The starting design was a 71-residue minibinder modelled against the molybdopterin synthase sulfur carrier subunit from Laurasiatheria, which it met with its first and third helices.

Target sequence: MVPRCQVEVLYFAKSAEITGIRSETISVPQEIKALQLWNEIETRHPRLADVRNQVIFAVRQEYVELGDQLLLLQSGDEIAIIPPISGG

Starting sequence: DDDDEEEKKALKQFVKGLIELLKWVDDGNEDYREKAEKIEDQLKDFMKNHKKSKKIQKIFLSFLDDLLQSQ

This is the structural model for those sequences.
């Protein structure tokens, strides 16, 4: 079983409206695919599916595409969810 | 294509700036508009010289435009 770590998810704009919060700490596997990390977040906030294909997804302040690339996370890492403000 | 490393560093700085800006907006900091305008100007200038990350650059620009137009 892959060890887990505690990461901080930052919600901005529409994603903050969807979730009702500006940030939260979640427990995720240290070794996780980018898309799987998004799925962990979406499971907690299902309406984020509405903006999934439009978000800027950043890990440690680096832009990441949602896909099969493997991420190595550490406790204290920041995940930023930045959707477009307009409906698209 | 040899510009990838410089472009990557610049995009990282824009993401950092955007995250800090959005934290100011969420905290109710009234000074965010001047900072947003500065970041938007820098991004527009960056886009003139760097075409590879055009999709993400347009998303950043659209976000900043919408933020500055909202009251």
């Amino acid at each position: 079983m892959v060890p887990r770590c505690q990461v901080e998810v930052l919600y901005f704009a529409k994603s903050a409206e969807i979730t009702g919060i500006r940030s939260e700490t979640i427990s995720v596997p240290q070794e996780i695919k980018a898309l799987q990390l998004w799925n962990e977040i979406e499971t907690r906030h299902p309406r984020l599916a509405d903006v999934r294909n439009q978000v800027i997804f950043a890990v440690r302040q680096e832009y990441v595409e949602l896909g099969d690339q493997l991420l190595l996370l550490q406790s204290g890492d920041e995940i930023a969810i930045i959707p477009p403000i307009s409906g698209g | 294509d040899d510009d990838d490393e410089e472009e990557k560093k610049a995009l990282k700085q824009f993401v950092k700036g955007l995250i800090e800006l959005l934290k100011w907006v969420d905290d109710g900091n009234e000074d965010y508009r001047e900072k947003a305008e500065k970041i938007e100007d820098q991004l527009k200038d960056f886009m003139k010289n760097h075409k590879k990350s055009k999709k993400i650059q347009k998303i950043f620009l659209s976000f900043l435009d919408d933020l500055l137009q909202s009251q």

Helix 1 lay across target F12, Q61, A80 and I82, with salt bridges from binder K12 to target E62 and from binder K23 to target E78. Helix 3 covered target I56, Y63, I82 and I85. All structures and effects on binding described here were computed, and none was measured in a laboratory. Below, residues belong to the binder unless marked as the target's.

Round 1 made the swaps F63->I/D66->Q. F63 had rested on target I82 and I85, while D66 touched target I85 and hydrogen-bonded to the backbone of target S86. The result was a better predicted binder and became the best design so far. I63 settled against target I56 and P83, and Q66 reached target P84 and bonded to the backbone of target I85 and S86. I19 and L67 also gained nonpolar contacts, so the smaller residue at 63 may have let the helices seat more closely.

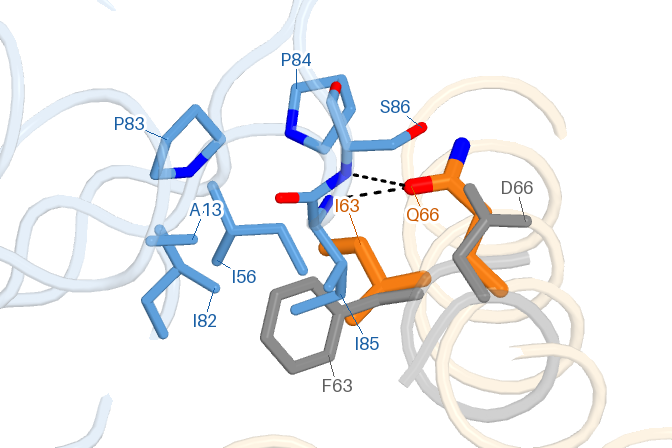
F63->I/D66->Q, with old side chains in gray, new ones in orange, and target residues including I56 and I82 to S86 in blue. Each close-up shows one of several predicted models, with close polar atoms joined by dashes; some don't hold up in repeat predictions, and the text doesn't count them.

Round 2 tried K23->F/L67->W. K23 had lain on target F12 and paired with target E78, and L67 touched target I85. This gave a poorer predicted binder, which was set aside. Neither new residue could be placed reliably. Phenylalanine cannot form the salt bridge and tryptophan needs much more room than leucine, but the cause remained uncertain.

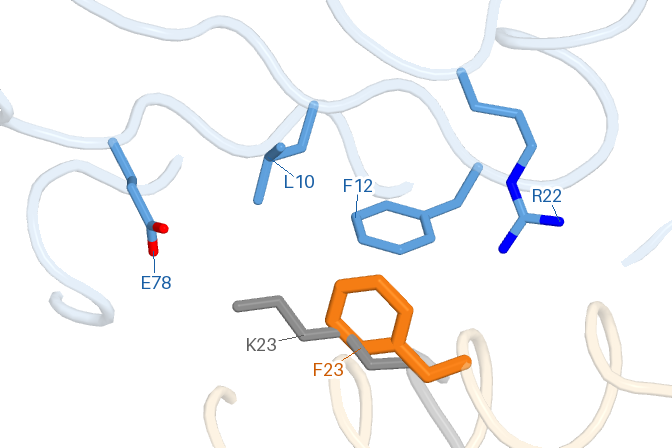
K23->F beside target L10, F12, R22 and E78.

In round 3, K16->S/L22->I replaced a lysine lying against target Q61 and a leucine touching target F12 and I82. The pair made a poorer predicted binder. S16 hydrogen-bonded to target Q61, while I22 kept target F12 but traded target I82 for I85. L18 also left target I82, suggesting that the new bond did not make up for disturbed nonpolar packing.

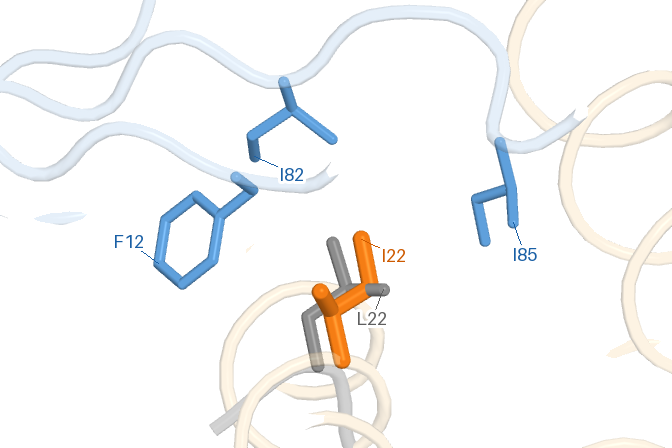
L22->I with target F12, I82 and I85.

Round 4 combined L22->V/I63->L, at the leucine on target F12 and I82 and the isoleucine on target I56 and P83. The variant was a poorer predicted binder. The model gave no dependable placement for either side chain, so it offered no structural explanation.

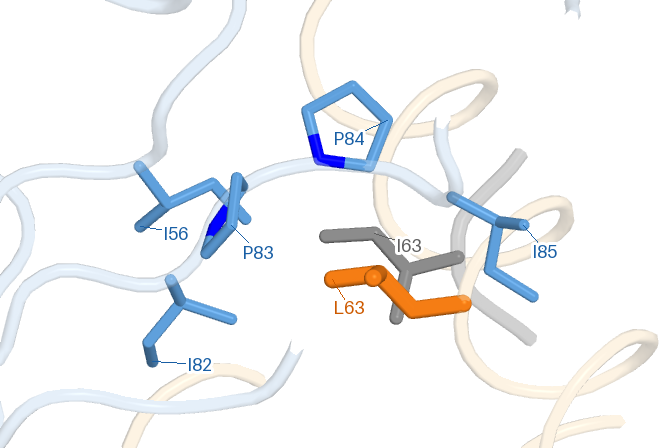
I63->L near target I56 and I82 to I85.

I59->M/Q66->D followed in round 5. I59 had touched target I56, and Q66 had held the target's P84 to S86 stretch. The design was a comparable predicted binder and was not adopted. M59 extended to target Q54 and V55, and D66 hydrogen-bonded to target S86, while I63 lost target P83. Gains and losses may have cancelled, or glutamine may not have been essential at 66.

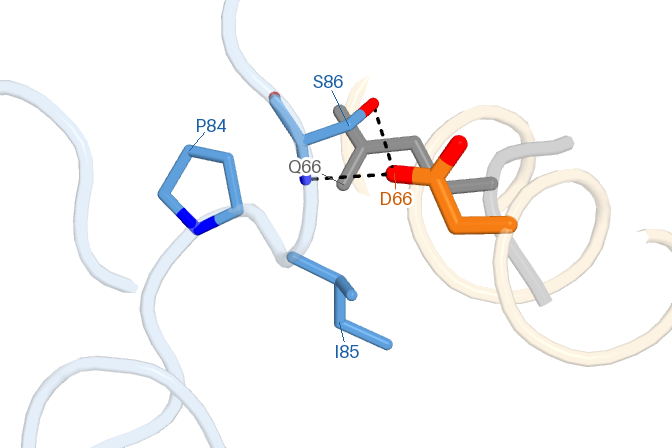
Q66->D alongside target P84, I85 and S86.

Round 6 introduced I59->L/F60->M, at two residues that both lay against target I56. A better predicted binder emerged, and both swaps were carried forward. L59 added target Q54, and M60 stayed on target I56. On helix 1, D26 gained target F12 but lost a salt bridge to target R22, and V15 and L18 loosened their contacts. The more flexible side chains may have fitted around target I56 more easily, though neither was tested alone.

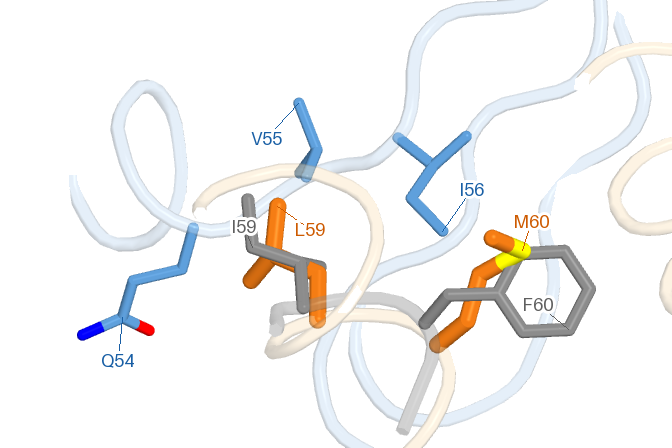
I59->L/F60->M with target Q54, V55 and I56.

The swaps in round 7 were D26->Q/L67->I. D26 had touched target F12 and made a backbone hydrogen bond with target R22, and L67 by now only grazed target I85. This was about as good a predicted binder, so the best design so far stood. Q26 bonded to the backbone of target Y11, I67 met target I85, and D27 paired with target R22. The loss of the salt bridge between K12 and target E62 may have offset these gains.

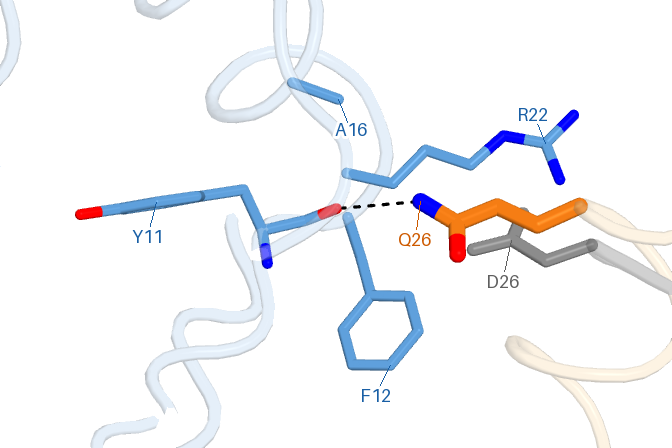
D26->Q among target Y11, F12, A16 and R22.

Round 8 made E5->R/S62->I, at two positions with no stable contact with the target. The outcome was a better predicted binder, which was kept. R5 still made no lasting contact, but I62 lay against target P84. Covering the nonpolar proline ring was the likelier source of the gain, although the charge reversal at 5 could have contributed.

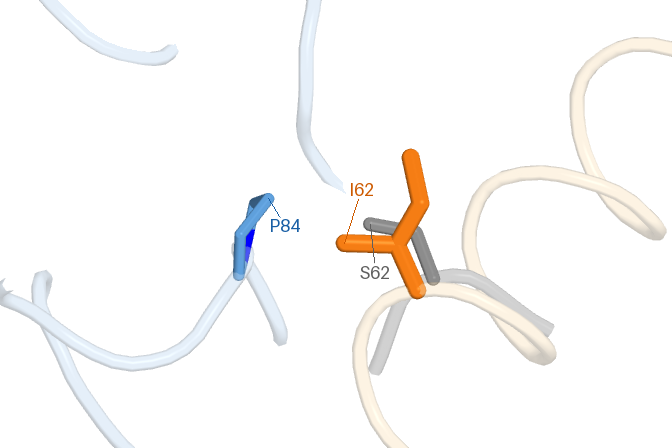
S62->I next to target P84.

In round 9, I63->F/L67->M changed the residues resting on target P83 and I85, respectively. The design was a far poorer predicted binder. Neither replacement held a steady contact, and I56, L59 and M60 all lost contacts with target Q54 or I56. The restored aromatic ring may have been too bulky to let helix 3 lie flat.

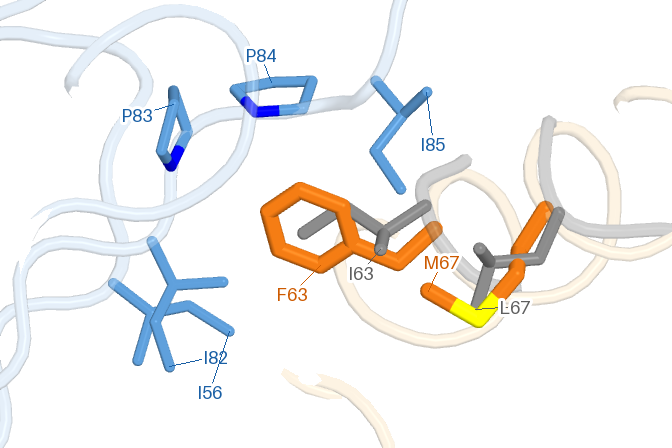
I63->F/L67->M with target I56 and I82 to I85.

Round 10 tested L11->F alone, at a leucine touching target Y63. This single swap produced a much poorer predicted binder. F11 still touched target Y63, while I63 gained target I56 and M60 lost it. These small shifts did not explain so large a drop, though the site may need the shape of leucine.

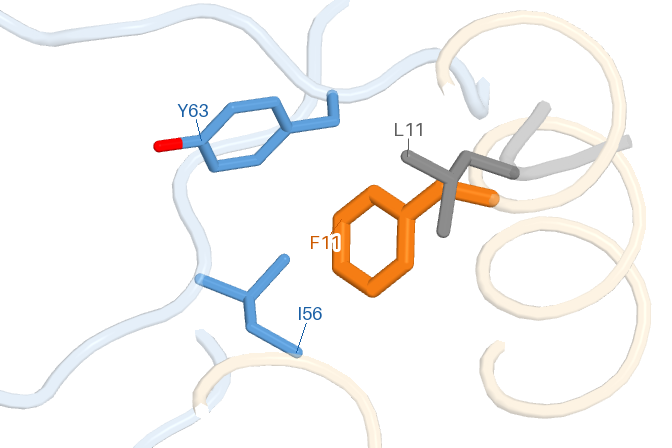
L11->F beside target I56 and Y63.

Round 11 paired S53->Y/S70->M. S53, in a loop, had brushed target Y63, and S70, near the end of helix 3, had no regular partner. The variant was a better predicted binder and became the best design so far. Y53 made no steady contact, whereas M70 lay on target I85. The long nonpolar side chain plausibly helped by covering that isoleucine, but a role for Y53 could not be excluded.

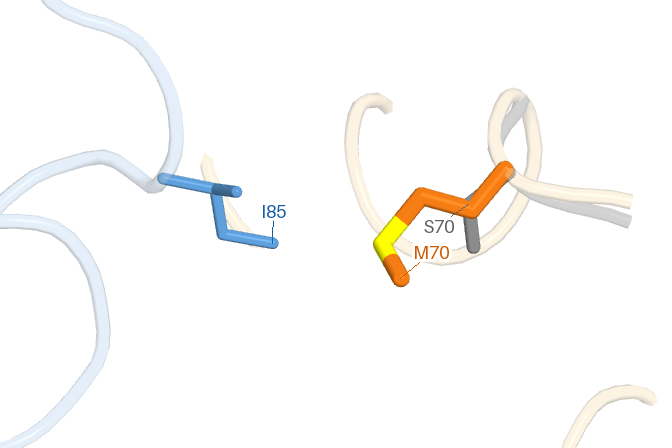
S70->M with target I85.

L18->M/I63->Y came in round 12. L18 had been in marginal contact with target I56 and I82, and I63 sat on target P83. The pair yielded a far poorer predicted binder. M18 touched target I56, and Y63 spread over target A13 and I82 to I85, but I19 lost target F12 and I62 lost target P84. As in round 9, a ring at 63 may have displaced its neighbours, despite its own broad contact here.

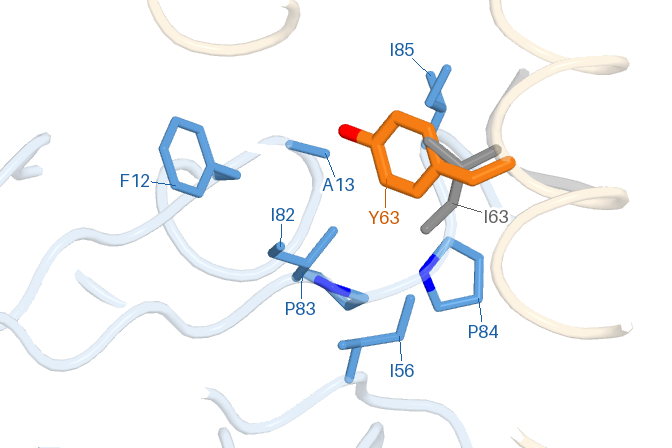
I63->Y among target F12, A13, I56 and I82 to I85.

Round 13 made L22->N/K55->S, where L22 had rested on target F12 and K55 had skimmed target N53. It gave a poorer predicted binder. N22 remained on target F12, S55 had no stable partner, and the salt bridge from K23 to target E78 disappeared. A polar amide probably suited the aromatic surface less well than leucine, which also outperformed the nonpolar alternatives in earlier paired swaps.

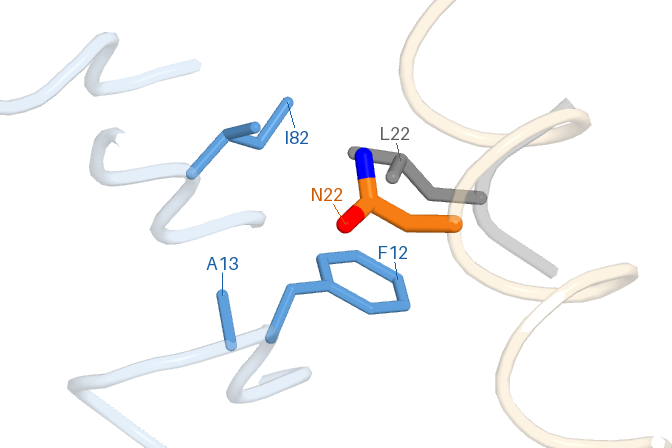
L22->N near target F12, A13 and I82.

In round 14, L11->M/K16->I altered the residues lying on target Y63 and Q61, respectively. This design was a much poorer predicted binder. Both replacements kept those partners, but I19 lost target F12 and D26 lost its hydrogen bond with target R22. Helix 1 may have shifted, and the result agreed with round 10 in suggesting that position 11 was sensitive.

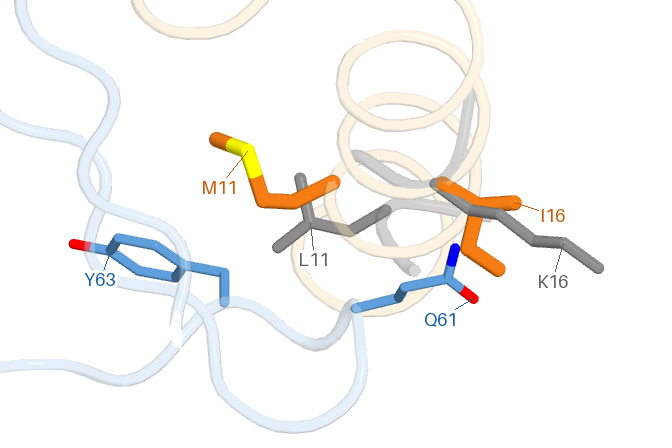
L11->M/K16->I with target Q61 and Y63.

Round 15 tried L59->F/Q66->N. L59 had touched target Q54 and I56, and Q66 had lain against target I85 and bonded to its backbone. A poorer predicted binder resulted. N66 preserved those interactions and F59 added target V55 and P84, while M60 left target I56. The ring may have crowded a site that had accepted aliphatic residues, although the shorter amide could share the blame.

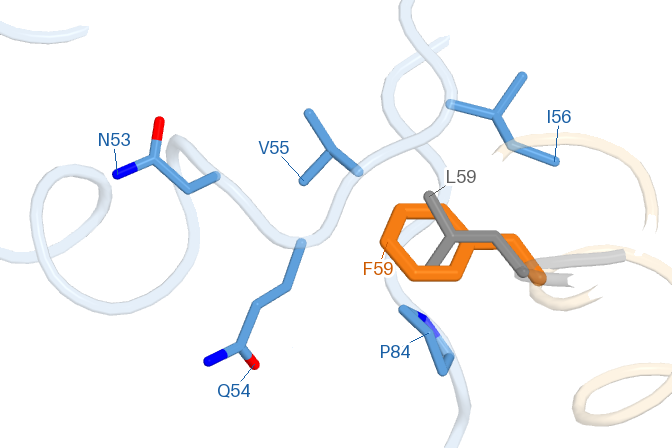
L59->F against target N53 to I56 and P84.

E20->Q/K52->G made up round 16. E20 had only glanced off target Q61, and the loop residue K52 had no consistent contact. The variant was a far poorer predicted binder. Neither new residue engaged the target, yet binder I56 lost both target I56 and Y63, and L59 moved from target Q54 toward Y63. Glycine may have loosened the loop that positions helix 3.

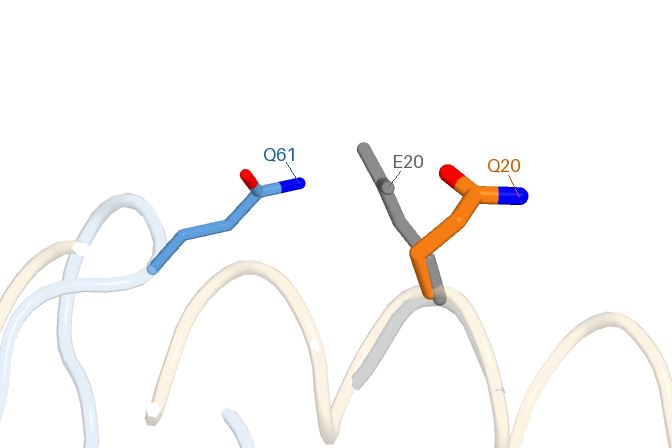
E20->Q near target Q61.

Round 17 combined K12->H/L59->P. K12 had lain along target E62, and L59 on target Q54 and I56. Together they made a poorer predicted binder. H12 added packing on target Y63 and a hydrogen bond to its backbone, but P59 kept only target I56, and I62 lost target P84. Proline lacks the backbone NH that a helix needs, so it may have distorted helix 3.

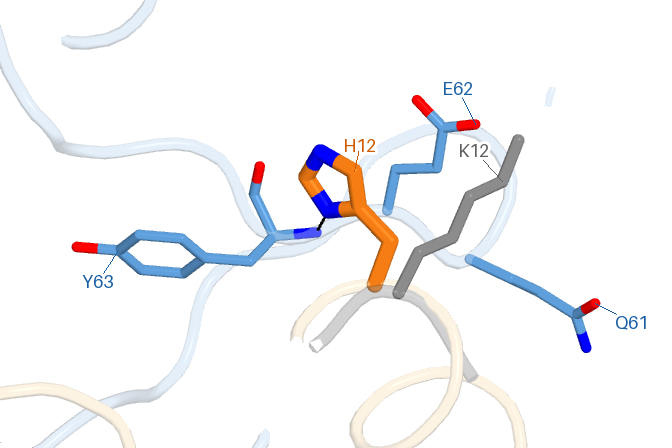
K12->H with target Q61, E62 and Y63.

Round 18 made the single swap K12->Q, again at the lysine lying along target E62. This was a better predicted binder and was carried forward. Q12 kept target E62, lay against target Y63 and hydrogen-bonded to its backbone, although M60 lost target I56. The new bond probably served better than a lysine whose salt bridge had not persisted. Histidine had made the same bond, which pointed to proline as the liability in round 17.

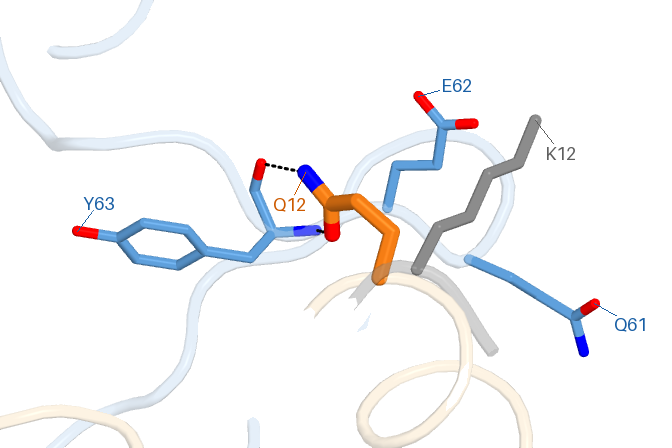
K12->Q with target Q61, E62 and Y63.

In round 19, I56->V/Q57->V changed an isoleucine touching target I56 and Y63 and a glutamine with no steady partner. The result was a poorer predicted binder and was not kept. V56 retained both contacts, V57 made none that lasted, and M60 regained target I56, but K55 lost a hydrogen bond to the backbone of target N53. Valine favors helices only weakly, so an adjacent pair may have unsettled the start of helix 3.

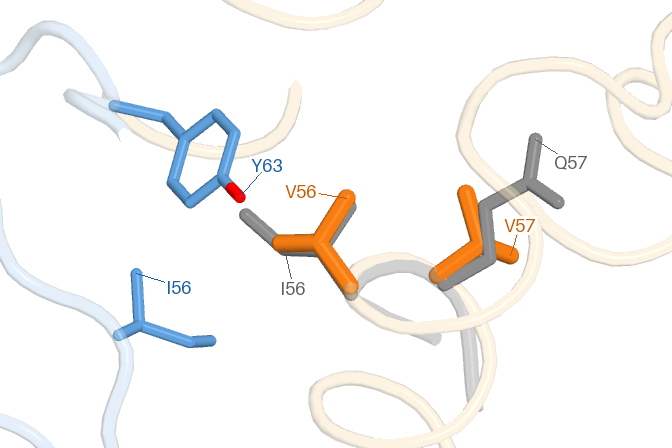
I56->V/Q57->V beside target I56 and Y63.

The best design overall was that of round 18, carrying E5->R/K12->Q/S53->Y/I59->L/F60->M/S62->I/F63->I/D66->Q/S70->M. It was a far better predicted binder than the starting design, and its interface was modelled with confidence.

Final sequence: DDDDREEKKALQQFVKGLIELLKWVDDGNEDYREKAEKIEDQLKDFMKNHKKYKKIQKLMLIILDQLLQMQ

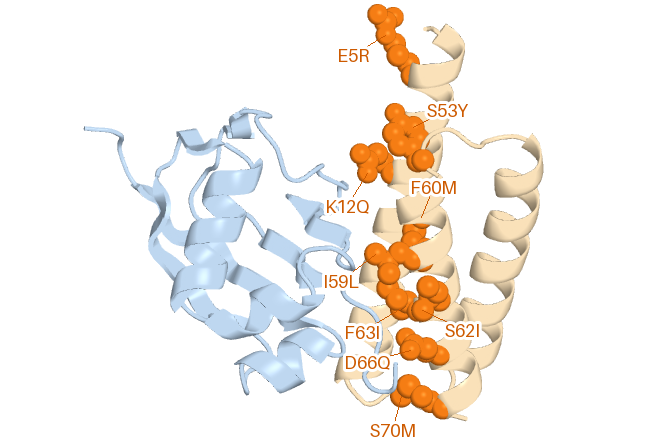
The final complex, with the target in pale blue, the binder in pale orange and the side chains that differ from the start as orange spheres.

For this target, the predictions favored aliphatic side chains along helix 3: I56 and L59 over target I56 and its neighbours, I62 and I63 on the target's P83 and P84 prolines, and L67 and M70 on target I85. On helix 1, they favored I19 and L22 against target F12, with K16 on target Q61 and with K23 and D26 paired to target E78 and R22. Polar side chains suited the exposed target backbone, with Q12 bonding at target Y63 and Q66 at target I85, although aspartate also appeared tolerable at 66.

The predictions disfavored aromatic rings at 11, 59, 63 and 67, replacement of L11 or L22, proline or added valines early in helix 3, and possibly glycine in the preceding loop. Only the gain from Q12 and the loss from F11 were isolated by single swaps, so the other preferences remained inferences. Broader contact by one residue was no guarantee of a better predicted binder, particularly when its neighbours lost their hold.